# Editing a minibinder against a RimJ/RimL family N-acetyltransferase

Our target is a RimJ/RimL family protein N-acetyltransferase from Pseudonocardiales.

Target sequence: MTGSPTTTGTLTTERLPLRPWQPEDAQAALEIYGDADVARWLAMPAGRWAVERTADRYVIGGAELLPLPPGDEDLEIAWQLNPAAWGHGYADEAMFAVASWAFDHDVDELFTVIRPENTETAATVRQNGMHWVGETTKYFGLELQVFRLRQADLDRTAPTAHRPPSYA

Starting binder: MTLEEFKEIAEESAKRLSQEELAKKLTKILVEELGDYSKEEARKYLKVGLKYLEGEAAEYLIRAFNYIFSPRG

Computed backbone of the complex, before any changes:
Amino acid sequence: MTGSPTTTGTLTTERLPLRPWQPEDAQAALEIYGDADVARWLAMPAGRWAVERTADRYVIGGAELLPLPPGDEDLEIAWQLNPAAWGHGYADEAMFAVASWAFDHDVDELFTVIRPENTETAATVRQNGMHWVGETTKYFGLELQVFRLRQADLDRTAPTAHRPPSYA
Amino acid sequence: MTLEEFKEIAEESAKRLSQEELAKKLTKILVEELGDYSKEEARKYLKVGLKYLEGEAAEYLIRAFNYIFSPRG
């Protein structure tokens, strides 16, 4: 039984059910994360979703909303997609759903932390509305760039806005 | 560092370190010794490290690996 205050069910987007990981997802998890042992940890409850594509029912990625240790005050939003699914805006769609859910459940701000050399991910998170707010070694003892998302940042992605697809 | 050397370090460290301490030590090795490896090659080291970790400590190492070697999106 999870002790997480953010026990999550299914979130639904236009093209992507985000749902709890199931044992039958093991092959997809291996393809996405590259390790069968990692796949077992994804089935743990609390803040993890398998990103399923409605059109063909394939699990194309994972999304997470997890505390950044130390402590549990800072929540990270994160995702990873199967490379075969890149280029269709799925990452943006999934991130929007998870962030929206979090802001509806008493979360004031979300973070993503990124190694300084990972400039492609930094560009992606900026395209998703996140803003750089500093550097830290607070999390995992790693030198990390910190990006923040607030509800107002998310709201400016109005339905009529056009953006290039995000790559992950 | 070779995979066999890493395994010996993890195994010996597991005899004397708590789960949390071991996860932090293996994270440091990943970033400092293996940080310029490809993700595919570094994953072999992650798999070895996970054999000595459980629960939250294993999750810590997995998350650290992802920060070090690949973007999350």
């Amino acid at each position: 039984m999870t002790g997480s205050p953010t026990t999550t069910g299914t979130l639904t987007t236009e093209r992507l059910p985000l749902r709890p990981w199931q044992p039958e997802d093991a092959q997809a998890a291996l393809e996405i994360y590259g390790d069968a042992d990692v796949a077992r940890w994804l089935a743990m409850p609390a803040g993890r979703w398998a990103v399923e594509r409605t059109a063909d029912r394939y699990v194309i990625g994972g999304a997470e909303l997890l505390p950044l240790p130390p402590g549990d005050e800072d929540l990270e939003i994160a995702w990873q997609l199967n490379p075969a699914a890149w280029g269709h805006g799925y990452a943006d769609e999934a991130m929007f759903a998870v962030a929206s859910w979090a802001f509806d459940h008493d979360v004031d701000e979300l973070f993503t932390v990124i190694r300084p050399e990972n400039t492609e991910t930094a560009a992606t998170v900026r395209q998703n509305g996140m803003h750089w707010v500093g550097e830290t070694t607070k999390y995992f003892g790693l030198e990390l760039q910190v990006f923040r998302l607030r509800q107002a940042d998310l709201d400016r992605t109005a339905p009529t806005a056009h953006r290039p697809p995000s790559y992950a | 560092m070779t995979l066999e050397e890493f395994k010996e370090i993890a195994e010996e460290s597991a005899k004397r370190l708590s789960q949390e301490e071991l996860a932090k030590k293996l994270t440091k090795i990943l970033v400092e010794e293996l940080g310029d490896y490809s993700k595919e090659e570094a994953r072999k080291y992650l798999k070895v490290g996970l054999k000595y970790l459980e629960g939250e400590a294993a999750e810590y190492l997995i998350r650290a690996f992802n920060y070090i070697f690949s973007p999350r999106g």

Every structure and binding effect we discuss is computed, not measured.

## Trial 1: R72->Y

We begin in the binder's tail, where R72 forms salt bridges with target E64 and E76 and touches A78. With tyrosine, predicted affinity falls. The ring meets target W86, but both bridges go, as does binder G73's backbone hydrogen bond to target W79. The charge probably matters.

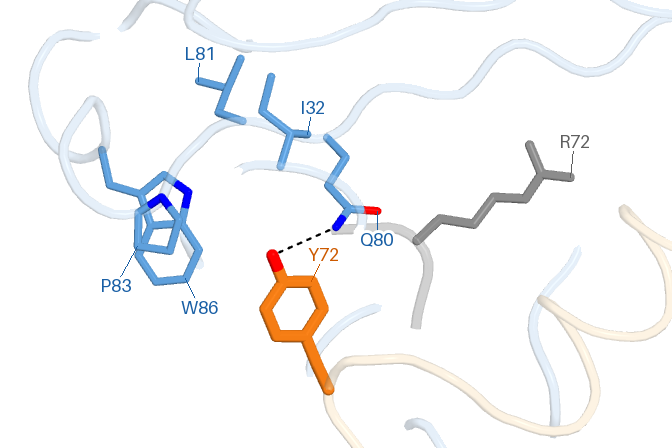
R72->Y near target Q80 and W86, parent overlaid on the new pose, with the old side chain gray, the new orange and the target blue. Only one of the repeated predictions is pictured each time, with dashes for its possible hydrogen bonds; some don't hold up in repeat predictions, and the text doesn't count them.

## Trial 2: Y60->W, I68->V, S70->D, P71->A

In helix 4, Y60 contacts target P69 and F140, hydrogen-bonding to the latter's backbone, and I68 contacts L142. In the tail, S70 grazes target N118, and P71 meets N118 and T121. This variant is a poorer predicted binder. D70 gains hydrogen bonds to target Q80 and N118, but W60 loses its own, V68 leaves L142 and A71 loosens. Those losses may outweigh the gains.

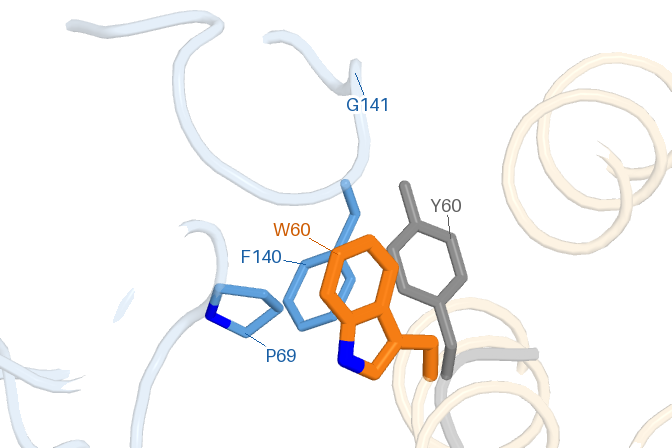
Y60->W beside target P69 and F140.

## Trial 3: T27->Y

T27, in helix 2, rests against target L142. Tyrosine is predicted to be strongly deleterious. No reliable complex emerges, perhaps because the ring is too bulky here.

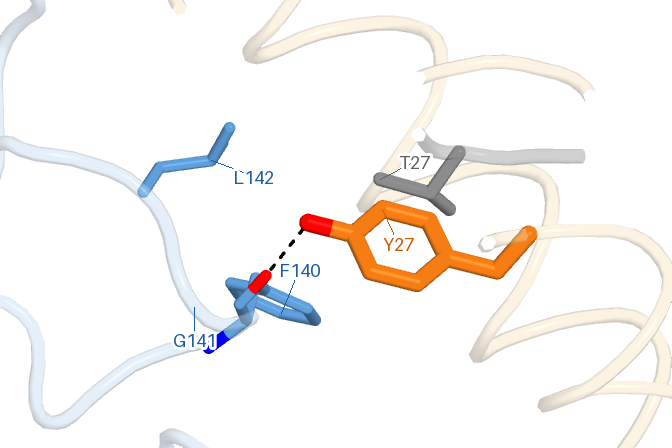
T27->Y beside target F140, G141 and L142.

## Trial 4: L50->D, G55->I, E59->Y, G73->Y

L50 has no lasting target contact, and loop residue G55 brushes target W41. E59 pairs with target R48, while G73 bonds to W79's backbone. Predicted affinity falls sharply. The binder cannot be placed reliably; removing the R48 salt bridge is one suspect among four.

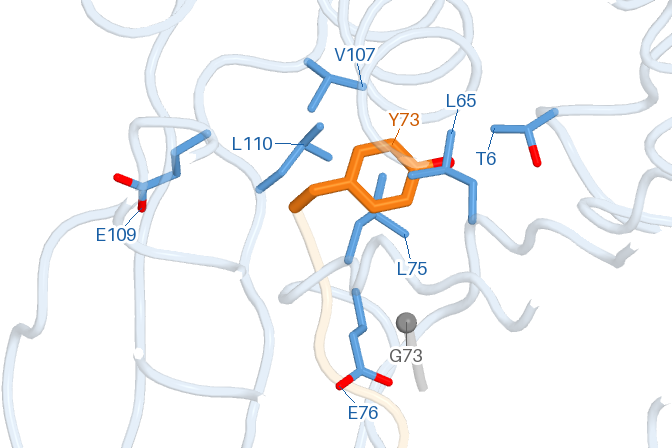
G73->Y, overlaid on the parent pose, near target L75 and E76.

## Trial 5: V31->F, G73->R

V31, in helix 2, touches target L142, and G73 makes that backbone bond. The pair is predicted to be deleterious. F31 reaches target R115 as well as L142, but R73 only skims E120, and binder Y67 loses L142. Either edit could be responsible.

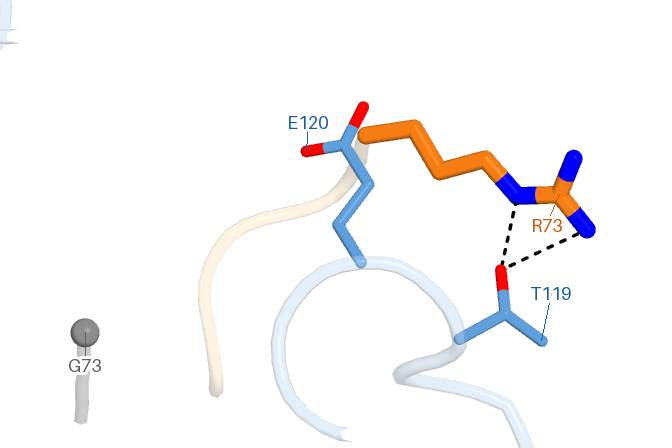
G73->R near target T119 and E120, with the parent overlaid on the new pose.

## Trial 6: E54->M, G55->N, Y60->I, R63->H

E54 makes no stable contact, G55 grazes target W41, and Y60 lies against P69 and F140. R63, in helix 4, touches target L66 and F140, bonds to P67's backbone and pairs with E76. We get a much poorer predicted binder. Its pose is uncertain, plausibly because two well-connected side chains shorten together.

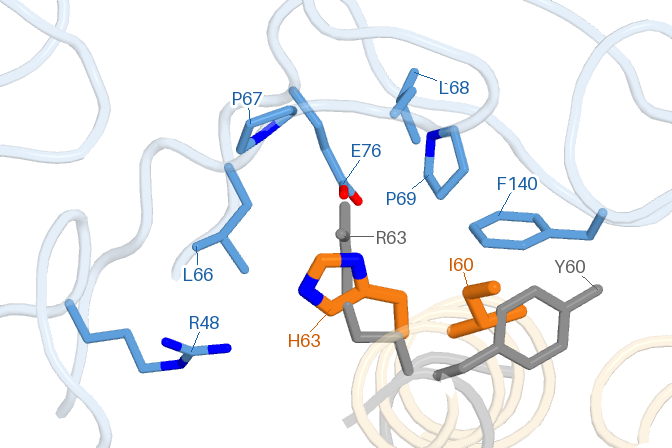
R63->H and Y60->I among target P67, P69, E76 and F140.

## Trial 7: R43->M

R43, in helix 3, leans on target D35 without a salt bridge. With methionine, predicted affinity rises. M43 covers target G34 and D35, while binder K47 gains a salt bridge to D35. Binder R72 adds target W79 and T121, though G73 loses its backbone bond. Methionine may supply the packing while letting lysine supply the charge. This becomes the parent sequence.

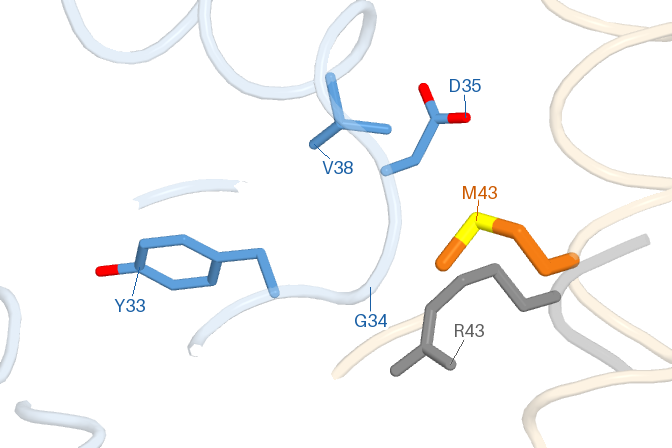
R43->M beside target G34 and D35.

## Trial 8: K39->A, Y60->A

K39 lightly touches target I32, Y33 and Q80, while Y60 sits against P69 and F140. The two alanines are predicted to be strongly deleterious. A39 loses contact, and A60 retains only F140. The missing ring is the likelier cause, although it is not tested alone.

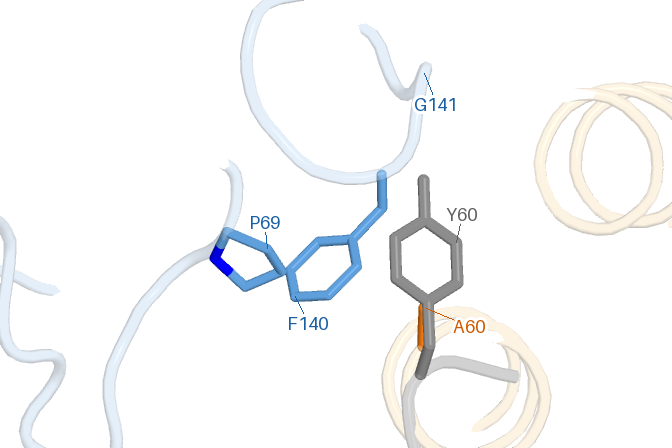
Y60->A beside target P69 and F140.

## Trial 9: A64->F, Y67->F

Both positions lie in helix 4. A64 touches target F140; Y67 hydrogen-bonds to target E76 and contacts V113, F140 and L142. Predicted affinity drops steeply. Without a dependable pose, we can only suspect crowding at 64 or the loss of a polar partner for E76.

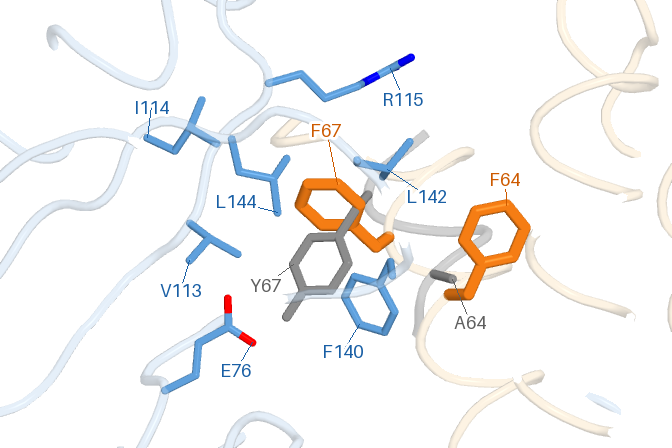
Y67->F and A64->F near target E76, V113 and F140.

## Trial 10: L46->D, K47->I, Y60->S, Y67->G

L46 brushes target V38, and K47 pairs with D35. The tyrosines both contact target F140, with Y67 also bonding to E76. The result is a far poorer predicted binder. No trustworthy pose remains, probably because two rings and a salt bridge vanish at once.

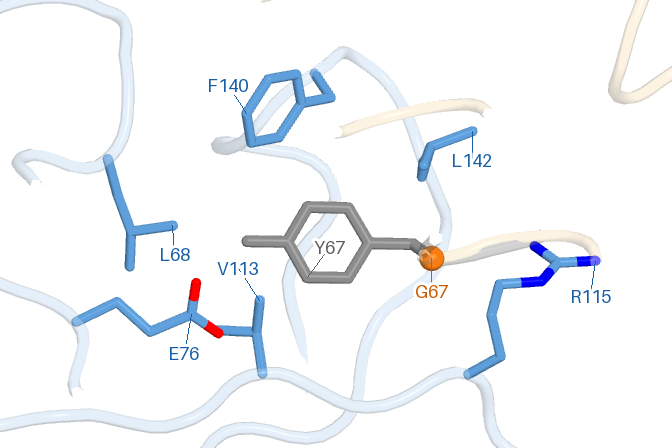
Y67->G, overlaid on the parent pose, near target E76, V113 and F140.

## Trial 11: V31->I, A64->F

V31 meets target L142, and A64 meets F140. Enlarging both is predicted to be strongly deleterious. F64 contacts both target residues, but I31 and binder T27 lose L142. The ring may wedge helix 2 away.

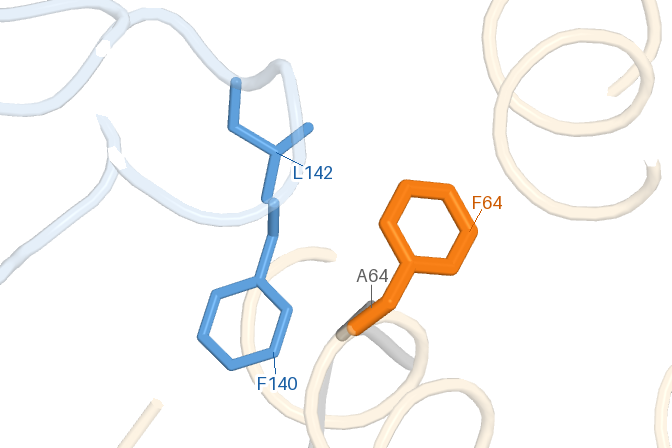
A64->F beside target F140 and L142.

## Trial 12: E59->D, A64->T

E59 holds the bridge to target R48, and A64 sits against F140. Predicted affinity falls a long way. D59 keeps the bridge, but T64 only grazes target F140 and L142, and binder T27 and I68 both lose L142. Position 64 seems short of room, though we never change it alone.

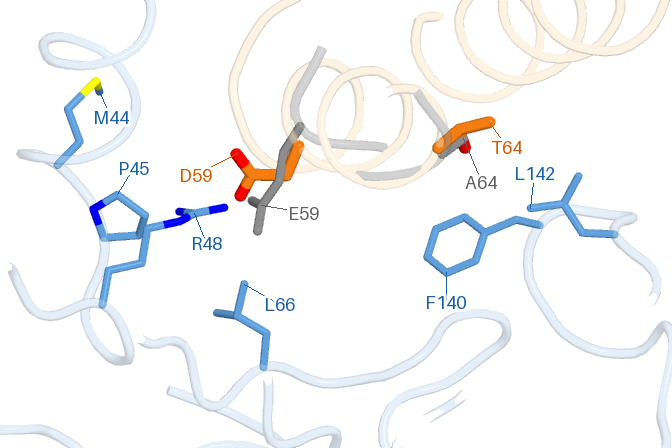
E59->D and A64->T near target R48, F140 and L142.

## Trial 13: R72->N

In this parent sequence, R72 pairs with target E76 and touches A78, W79 and T121. Asparagine gives a poorer predicted binder. Like tyrosine, it settles against target W86 without a salt bridge, again suggesting that a long, positive side chain suits the tail.

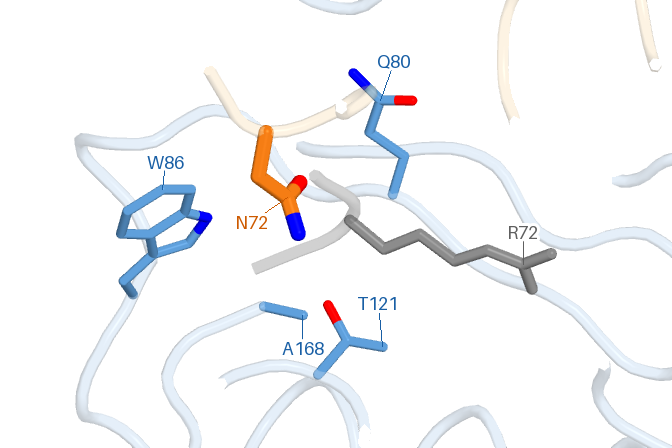
R72->N near target Q80 and W86, with the parent overlaid on the new pose.

## Trial 14: M43->N

M43 covers target G34 and D35. This edit is predicted to be deleterious. N43 hardly reaches D35, and binder K47 lies less closely against it. Asparagine is probably too short and polar to pack like methionine.

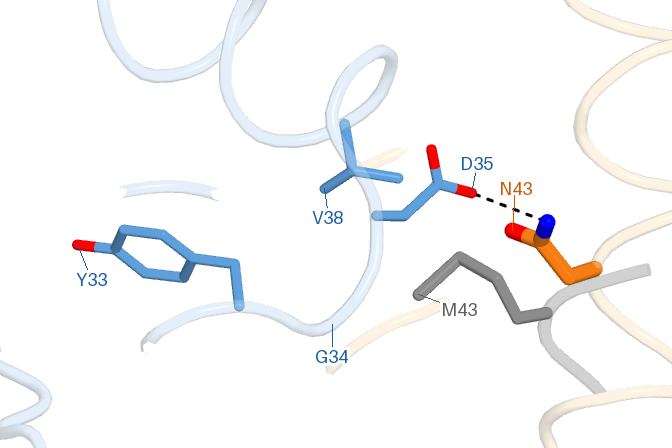
M43->N beside target G34 and D35.

## Trial 15: Y67->K, G73->A

Y67 bonds to target E76 amid V113, F140 and L142, while G73 now only brushes W79, W86 and T124. Here predicted affinity rises. K67 forms a salt bridge with target E76, touches V113 and bonds to its backbone; binder R72 gives up E76. A73 has no lasting contact, so lysine's charge is the likelier explanation, though unproven. Both edits enter the parent sequence.

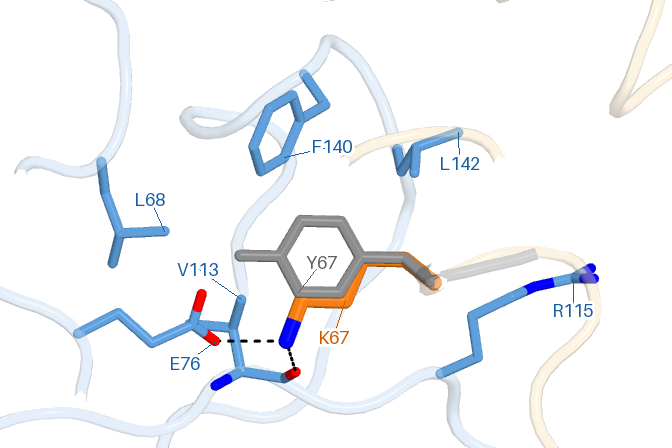
Y67->K near target E76 and V113.

## Trial 16: A58->Y

A58, in helix 4, rests on target W41. Tyrosine is predicted to be neutral. It trades that contact for a hydrogen bond to target D37's backbone, apparently an even exchange. We keep alanine.

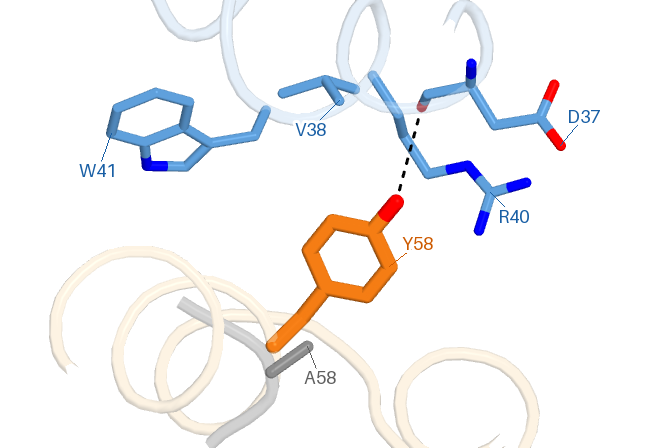
A58->Y near target D37 and W41.

## Trial 17: L46->K, E54->I

L46 skims target V38, and E54 skims W41. This is a much poorer predicted binder. K46 pairs with target D35, but binder K47 loses that bridge, and I54 remains peripheral. The bridge merely changes hands, so the contacts do not explain so large a drop.

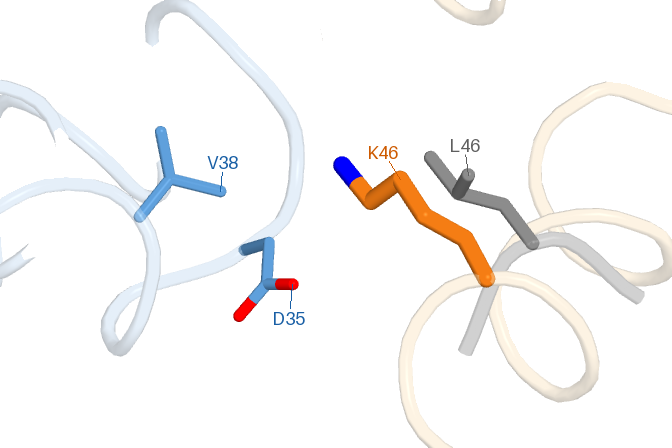
L46->K beside target D35 and V38.

## Trial 18: A14->S, T27->V, V31->D, K39->F

A14, in helix 1, has no stable target contact. T27 now grazes target F140 and L142, V31 touches L142, and K39 brushes Q80. Together, the edits are predicted to be beneficial. V27 settles against target L142, and D31 keeps L142 while forming a salt bridge with R115. S14 stays off the interface, and F39 only skims target Y33 and G34. The helix 2 pair plausibly explains the gain, but no edit is isolated. All four carry forward.

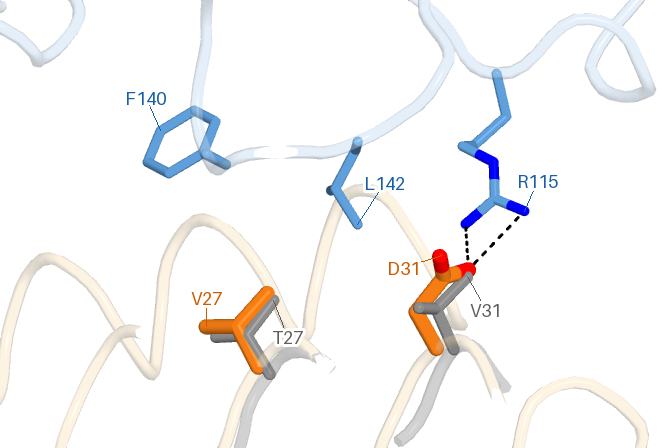
V31->D and T27->V beside target R115 and L142.

## The resulting design

The best design carries A14->S, T27->V, V31->D, K39->F, R43->M, Y67->K and G73->A. It is a far better predicted binder than the start, with a confidently modelled interface.

Final sequence: MTLEEFKEIAEESSKRLSQEELAKKLVKILDEELGDYSFEEAMKYLKVGLKYLEGEAAEYLIRAFNKIFSPRA

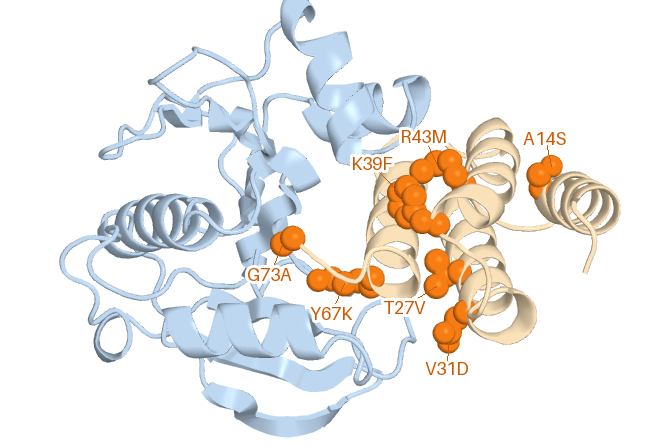
The final complex, with the target pale blue, the binder pale orange and changed side chains as orange spheres.

## What this target wants

The predictions favor an interface centered on binder helix 4: tyrosine at 60 against target P69 and F140, alanine at 64 against F140, and isoleucines at 62 and 68 against W41 and L142. Compact valine at 27 also meets L142, while methionine at 43 covers target G34, D35 and V38.

Around this packing, they favor complementary charges. Binder R63 and K67 pair with target E76, K47 with D35, and R72, in the final model, with E120. Binder E59 and D31 answer target R48 and R115.

The models argue against a bulky ring at 27, asparagine at 43 and removing the charge at 72. Less certainly, because those edits come in groups, they discourage enlarging A64 or replacing Y60.